# Shaping a nanobody against a Microvirga DUF6894 protein

The starting design is a nanobody (VHH) modelled against a DUF6894 domain-containing protein from Microvirga. All structures and effects described here come from computer prediction rather than measurement.

Target sequence, possibly one domain of the protein: MPRFYFDVRDGAKFMPDDAGVELDSLEAAQRVAAEAAAEAAAKIGQDCLLQDDAQDVRVEVRNEHRQRVLTVTVSLEIHRVEPPPCA

Starting nanobody: EVQLQASGGGLVQAGGSLRLSCAASGSISSLYIMAWYRQSPGKERELVAKSFYGTTNYADSVKGRFTISNDAAKNTVDLQMNSLKPEDTAVYYCNADNPFLSMLGDPDGNVWGQGTQVTVSS

Residues are numbered sequentially along each chain, not by an antibody scheme. The nanobody's three binding loops meet a helical stretch of the target and the strands and loops beside it. CDR1 lies against target Glu35, Ala36 and Glu39, while CDR2 covers Val21, Leu23 and Val32. CDR3 reaches from target Phe6, Val8 and Met15 across to Lys43.

Each round mutates the current lead, meaning the best design so far, and is judged against it.

## Round 1: Met103Leu

Binder Met103, in CDR3, rests on target Val8, Met15 and Asp17. Would you expect Met103Leu to help the nanobody engage the target?

No, predicted engagement seems unaffected, and the mutation is not kept. Leucine touches only target Met15, which suggests that the other two contacts add little.

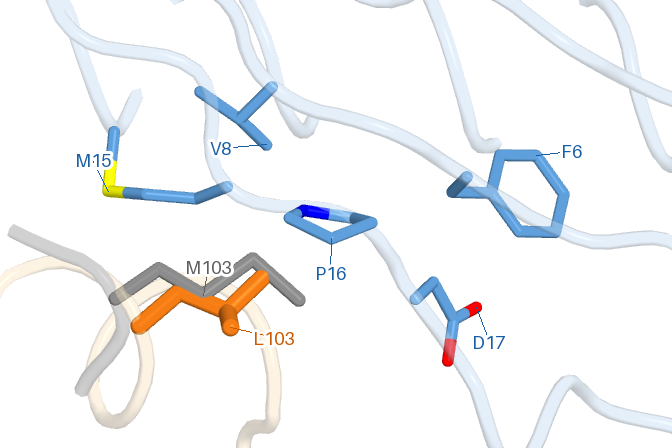
Met103Leu near target Val8, Met15 and Asp17, with the old side chain gray, the new one orange and target residues blue. Dashes in these pictures mark polar contacts in a single prediction; the description keeps to bonds found in a majority of the models.

## Round 2: Thr55Val

Binder Thr55, in CDR2, only grazes target Met1 and Glu22. Can I order Thr55Val without worrying about losing binding?

Yes, binding is predicted to improve, and this variant becomes the current lead. Valine settles against target Met1, Glu22 and Leu23. Replacing a hydroxyl with a methyl keeps the size and probably suits the nonpolar parts of these residues.

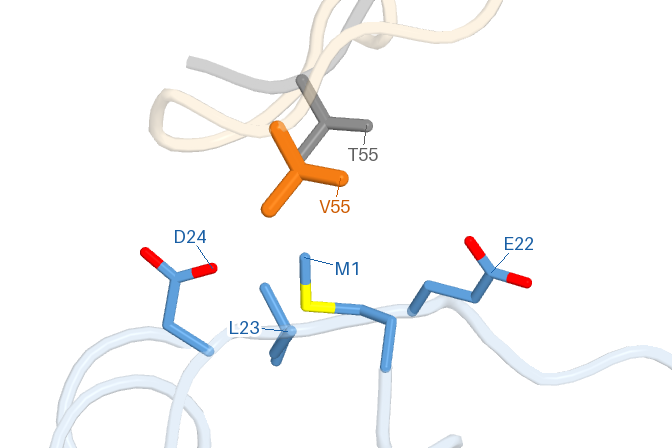
Thr55Val beside target Met1, Glu22 and Leu23.

## Round 3: Leu31Ser and Leu101Met

Binder Leu31, in CDR1, lies across target Val32, Glu35, Ala36 and Glu39, and Leu101, in CDR3, leans on Glu39. After Leu31Ser and Leu101Met, does the binder attach better?

No, it is predicted to attach far less well, and no reliable binding arrangement emerges. Losing Leu31's broad cover of the helix is a plausible cause, but the two mutations cannot be separated.

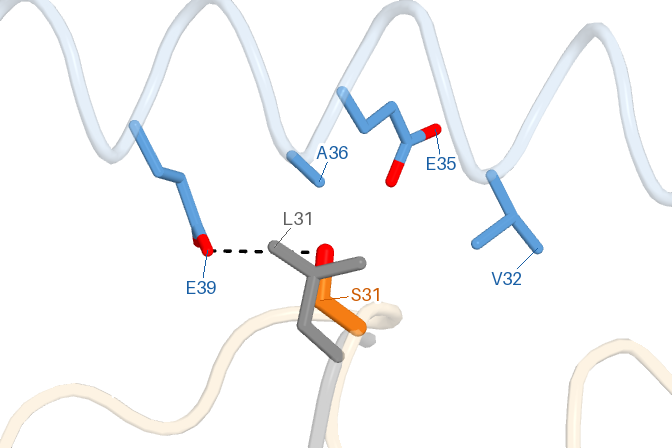
Leu31Ser with target Val32, Glu35, Ala36 and Glu39.

## Round 4: Phe100Leu and Leu101Asn

In CDR3, binder Phe100 nestles among target Phe6, Val8, Val32 and Ala36, while Leu101 meets Glu39. How does predicted affinity change with Phe100Leu and Leu101Asn?

It falls sharply. Leu100 reaches only target Ala36, and Asn101 merely brushes Glu39 and Lys43. Binder Met103 also leaves target Asp17, though Ser30 gains a hydrogen bond to Glu35. Reduced nonpolar packing at either mutated position could be responsible.

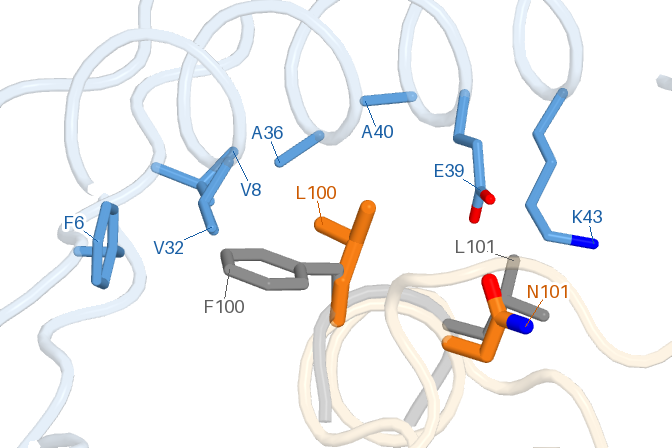
Phe100Leu and Leu101Asn among target Phe6, Val8, Val32, Ala36 and Glu39.

## Round 5: Asn98Thr

Binder Asn98, in CDR3, hydrogen-bonds to target Glu39. Does Asn98Thr bring stronger binding than the current lead's?

No, modelled binding weakens. Threonine makes no lasting target contact, and binder Leu101 also slips off Glu39, although Ser30 picks up a hydrogen bond to target Glu35. Threonine's hydroxyl probably cannot reach as far as the asparagine amide.

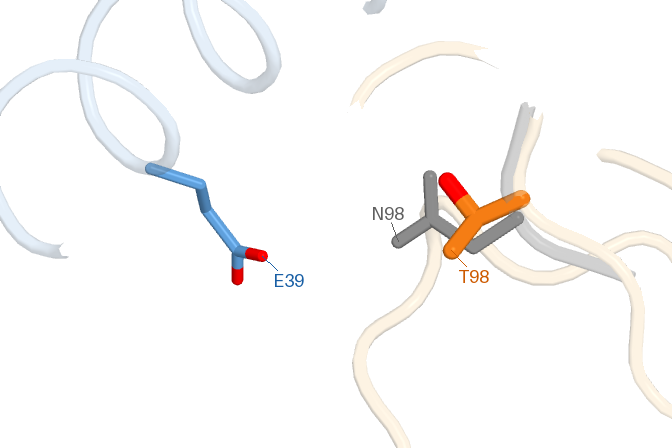
Asn98Thr near target Glu39.

## Round 6: Ser29Val

Binder Ser29, in CDR1, also hydrogen-bonds to target Glu39. Should I expect Ser29Val to boost binding?

No, expect a steep decline, with the prediction unable to place the nanobody confidently. Valine's side chain cannot donate a hydrogen bond, so it probably leaves the carboxylate short of a partner.

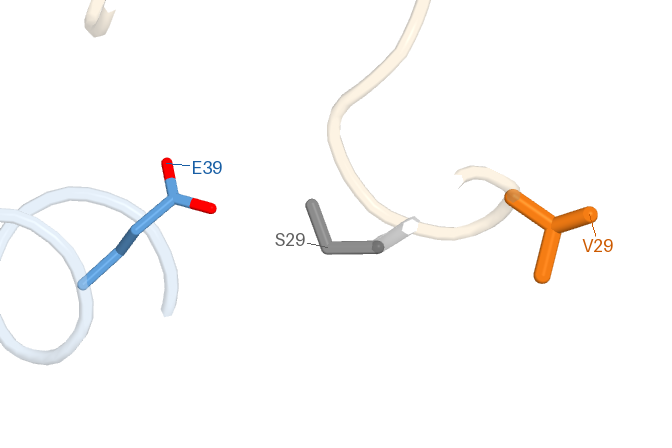
Ser29Val near target Glu39, with the variant laid onto the earlier design's pose.

## Round 7: Leu101Thr

Binder Leu101 sits against target Glu39. Would you expect Leu101Thr to help engagement?

No, it is predicted to hinder it. Threonine hardly reaches Glu39. Leucine's longer nonpolar side chain likely fits better along the glutamate's carbon stem.

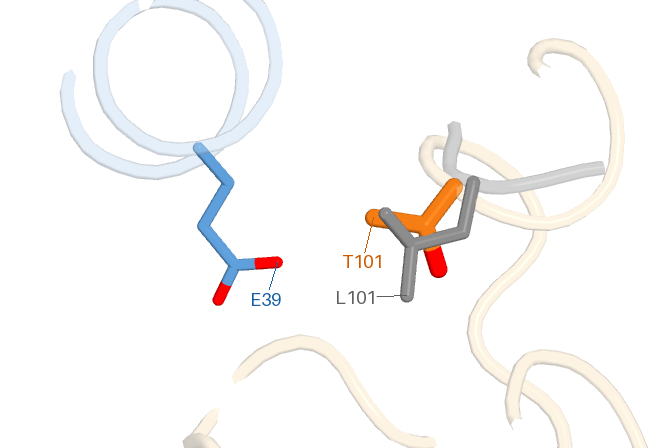
Leu101Thr beside target Glu39.

## Round 8: Val55Trp

Binder Val55 fits against target Met1, Glu22 and Leu23. Is Val55Trp safe to order without losing binding?

No, predicted binding drops heavily, and the complex has no dependable pose. A site that welcomes valine may simply lack room for tryptophan's double ring.

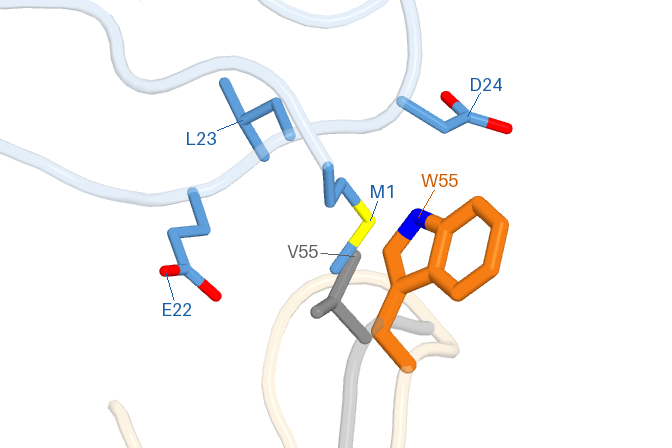
Val55Trp with target Met1, Glu22 and Leu23.

## Round 9: Phe100Val

Binder Phe100 spans target Phe6, Val8, Val32 and Ala36. Does the nanobody attach better after Phe100Val?

No, it attaches less well in the prediction. Valine touches target Ala36 and Ala40 but misses the strand residues and Val32. Binder Leu31 and Tyr53 lose their contacts with target Val32 and Arg31 respectively, and binder Asp106 approaches the like-charged target Asp47. The large ring seems necessary to bridge strands and helix.

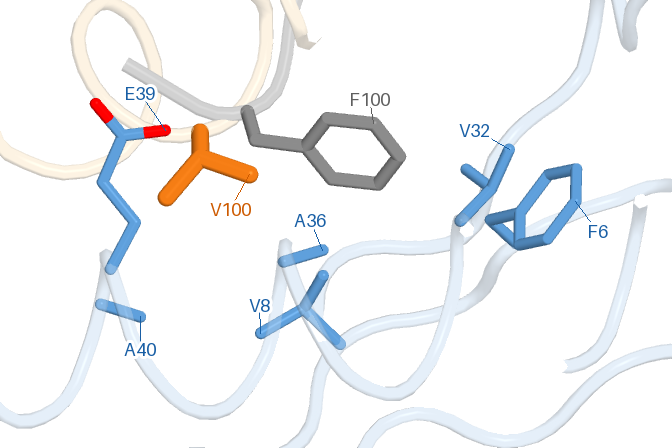
Phe100Val among target Phe6, Val8, Val32, Ala36 and Ala40.

## Round 10: Leu104Met

Binder Leu104, in CDR3, lies on target Ala40 and Lys43. What happens to predicted affinity with Leu104Met?

It holds steady, and the current lead stays. Methionine keeps both contacts, though binder Tyr53 loses touch with target Arg31. Either nonpolar side chain apparently serves here.

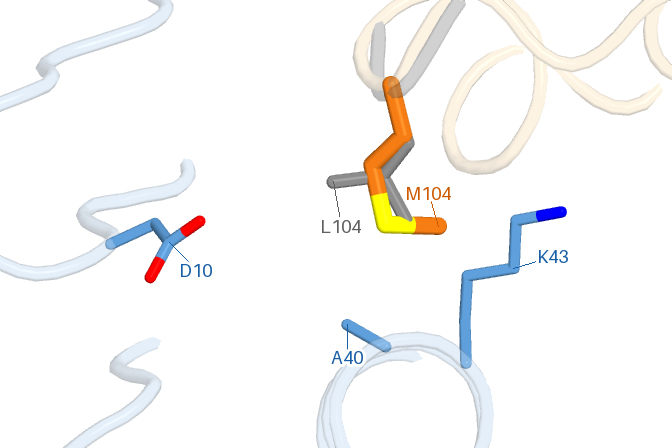
Leu104Met beside target Ala40 and Lys43.

## Round 11: Val55Ala and Pro107Ser

Binder Val55 contacts target Met1, Glu22 and Leu23, whereas Pro107, in CDR3, has no regular target partner. Do Val55Ala and Pro107Ser strengthen binding?

No, computed binding weakens. Alanine retains only target Met1, binder Asn57 loses its hydrogen bond to Glu22, and Ser107 stays out of contact. Alanine may be too small, but removing proline could also loosen CDR3.

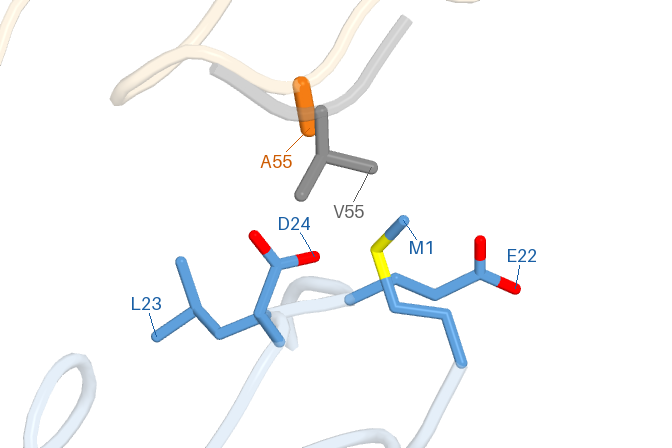
Val55Ala near target Met1, Glu22 and Leu23.

## Round 12: Ser29Asn and Asn110Asp

Binder Ser29 hydrogen-bonds to target Glu39, while Asn110, in CDR3, makes no sustained target contact. Should I expect a boost from Ser29Asn and Asn110Asp?

Yes, a boost is predicted, and both mutations enter the current lead. Asn29 preserves the hydrogen bond, and Asp110 remains off the target. The contacts do not explain the gain, and neither mutation can be credited alone.

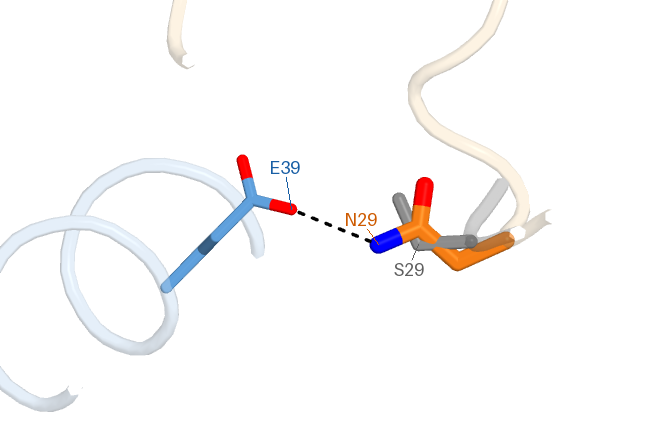
Ser29Asn beside target Glu39.

## Round 13: Phe52Leu

Binder Phe52, in CDR2, covers target Val21, Leu23 and Val32. Would Phe52Leu help the nanobody engage?

No, it should hinder engagement severely, and the model finds no convincing placement. Leucine is also hydrophobic, so this patch probably needs the ring's breadth or flat shape.

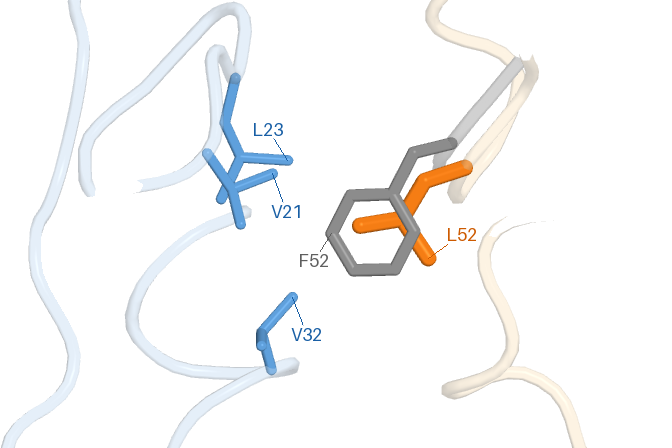
Phe52Leu with target Val21, Leu23 and Val32.

## Round 14: Asn57Leu

Binder Asn57, in CDR2, hydrogen-bonds to target Glu22. Can I order Asn57Leu without risking binding?

No, binding is expected to drop. Leucine only skims Glu22, and the loss comes despite binder Phe100 picking up contact with target Val8. The two side chains are similar in size, so the missing hydrogen bond is the likely cause.

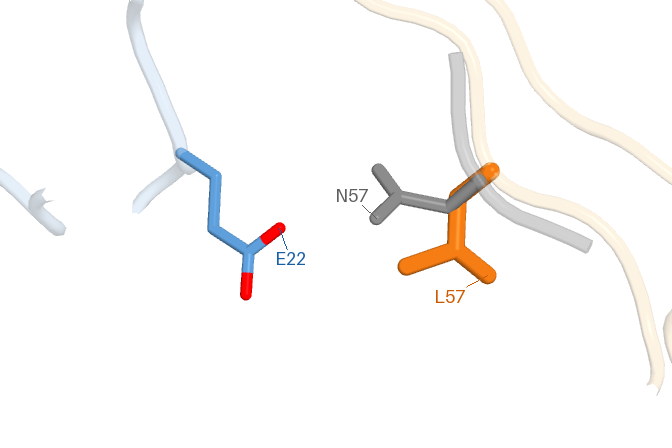
Asn57Leu near target Glu22.

## Round 15: Pro99Met

Binder Pro99, in CDR3, has no consistent contact with the target. After Pro99Met, does the binder attach better?

Yes, it is predicted to attach better, and this variant becomes the current lead. Methionine reaches target Phe6 and Asp17, and neighbouring binder Phe100 picks up Val8. The long, flexible side chain probably extends the nonpolar contact around Phe6, though freeing the backbone from proline may also matter.

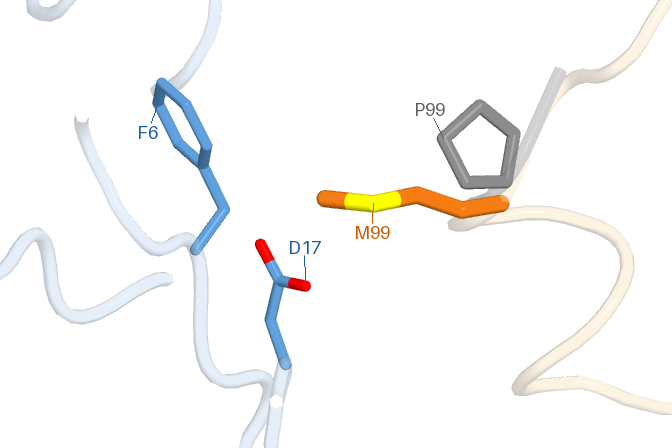
Pro99Met with target Phe6 and Asp17.

## Round 16: Leu101Trp

Binder Leu101 still leans on target Glu39. How does Leu101Trp change predicted affinity?

It falls a long way. Yet tryptophan hydrogen-bonds to Glu39 and presses against both it and target Lys43. These contacts do not account for the loss, though the bulky ring may strain the loop.

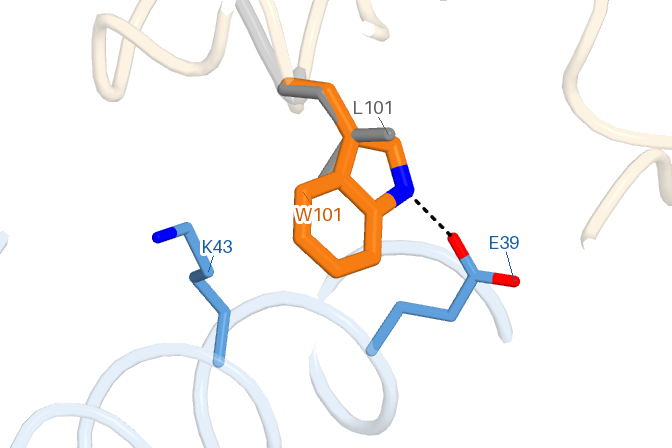
Leu101Trp beside target Glu39 and Lys43.

## Round 17: Tyr53Met

Binder Tyr53, in CDR2, rests on target Leu23 and Val32 and hydrogen-bonds to Glu35. Does Tyr53Met bind more strongly than the current lead?

No, predicted binding weakens. Methionine keeps both nonpolar contacts but loses the hydrogen bond. Tyrosine probably suits this spot because its ring covers the hydrophobic patch while its hydroxyl reaches the acid alongside.

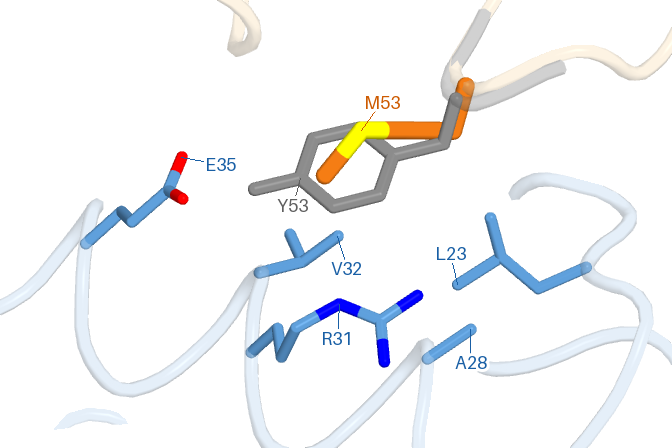
Tyr53Met among target Leu23, Val32 and Glu35.

## Round 18: Asp106Pro

Binder Asp106, in CDR3, forms a salt bridge with target Lys43. Should I expect Asp106Pro to boost binding?

No, the prediction is a large decline. A backbone hydrogen bond to Lys43 replaces the salt bridge. Binder Leu31 loses target Val32 and Phe100 loses Val8, while Leu104 gains Met15. Both the lost charge and a proline-driven shift of the loop may contribute.

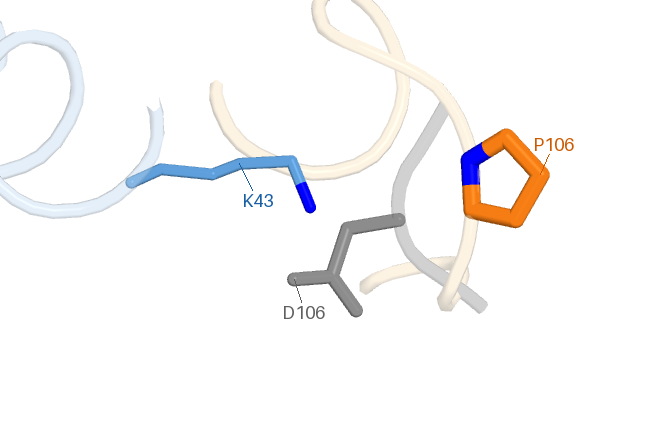
Asp106Pro near target Lys43.

## Round 19: Asn29Lys and Ile33Val

In CDR1, binder Asn29 hydrogen-bonds to target Glu39, and Ile33 lightly touches Val21. Would you expect Asn29Lys and Ile33Val to help engagement?

No, modelled engagement suffers. Neither new residue keeps a stable target contact. Lysine may be too long to pair with Glu39 despite its favorable charge, but the shortening at position 33 could share the blame.

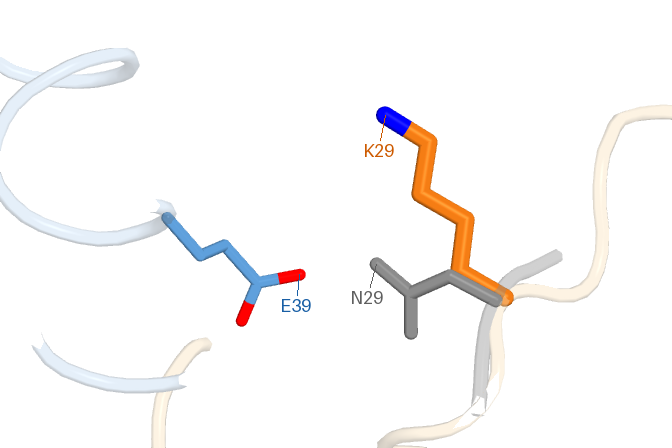
Asn29Lys near target Glu39.

## What this target wants from a binder

The best design overall comes from round 15 and carries Ser29Asn, Thr55Val, Pro99Met and Asn110Asp. It is predicted to bind far better than the starting nanobody, with a confidently modelled interface.

Final sequence: EVQLQASGGGLVQAGGSLRLSCAASGSINSLYIMAWYRQSPGKERELVAKSFYGVTNYADSVKGRFTISNDAAKNTVDLQMNSLKPEDTAVYYCNADNMFLSMLGDPDGDVWGQGTQVTVSS

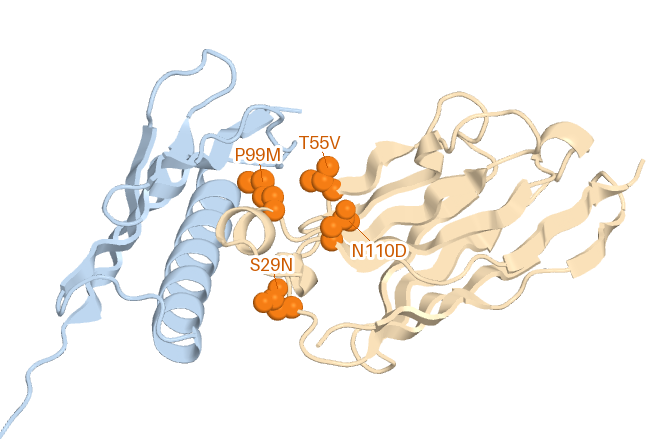
The final complex, with the target pale blue, the binder pale orange and side chains that differ from the start as orange spheres.

The predictions favor aromatic rings on the target's hydrophobic surface: binder Phe52 and Tyr53 over Leu23 and Val32, and Phe100 between the strands and the helix. Around them, they favor nonpolar side chains of fitting size, namely valine at 55, methionine at 99 and leucine at 101. Leu31 is probably worth keeping too, though it is never changed alone. Positions 103 and 104 accept leucine or methionine.

The target's charged residues appear to want well-placed partners. The favored arrangement has binder Asn29 and Asn98 hydrogen-bonding to target Glu39, Tyr53 to Glu35 and Asn57 to Glu22, with binder Asp106 pairing with target Lys43.

The predictions argue against shrinking the aromatic residues, swapping the polar partners for nonpolar or shorter ones, and placing tryptophan at 55 or 101, even where it adds contacts.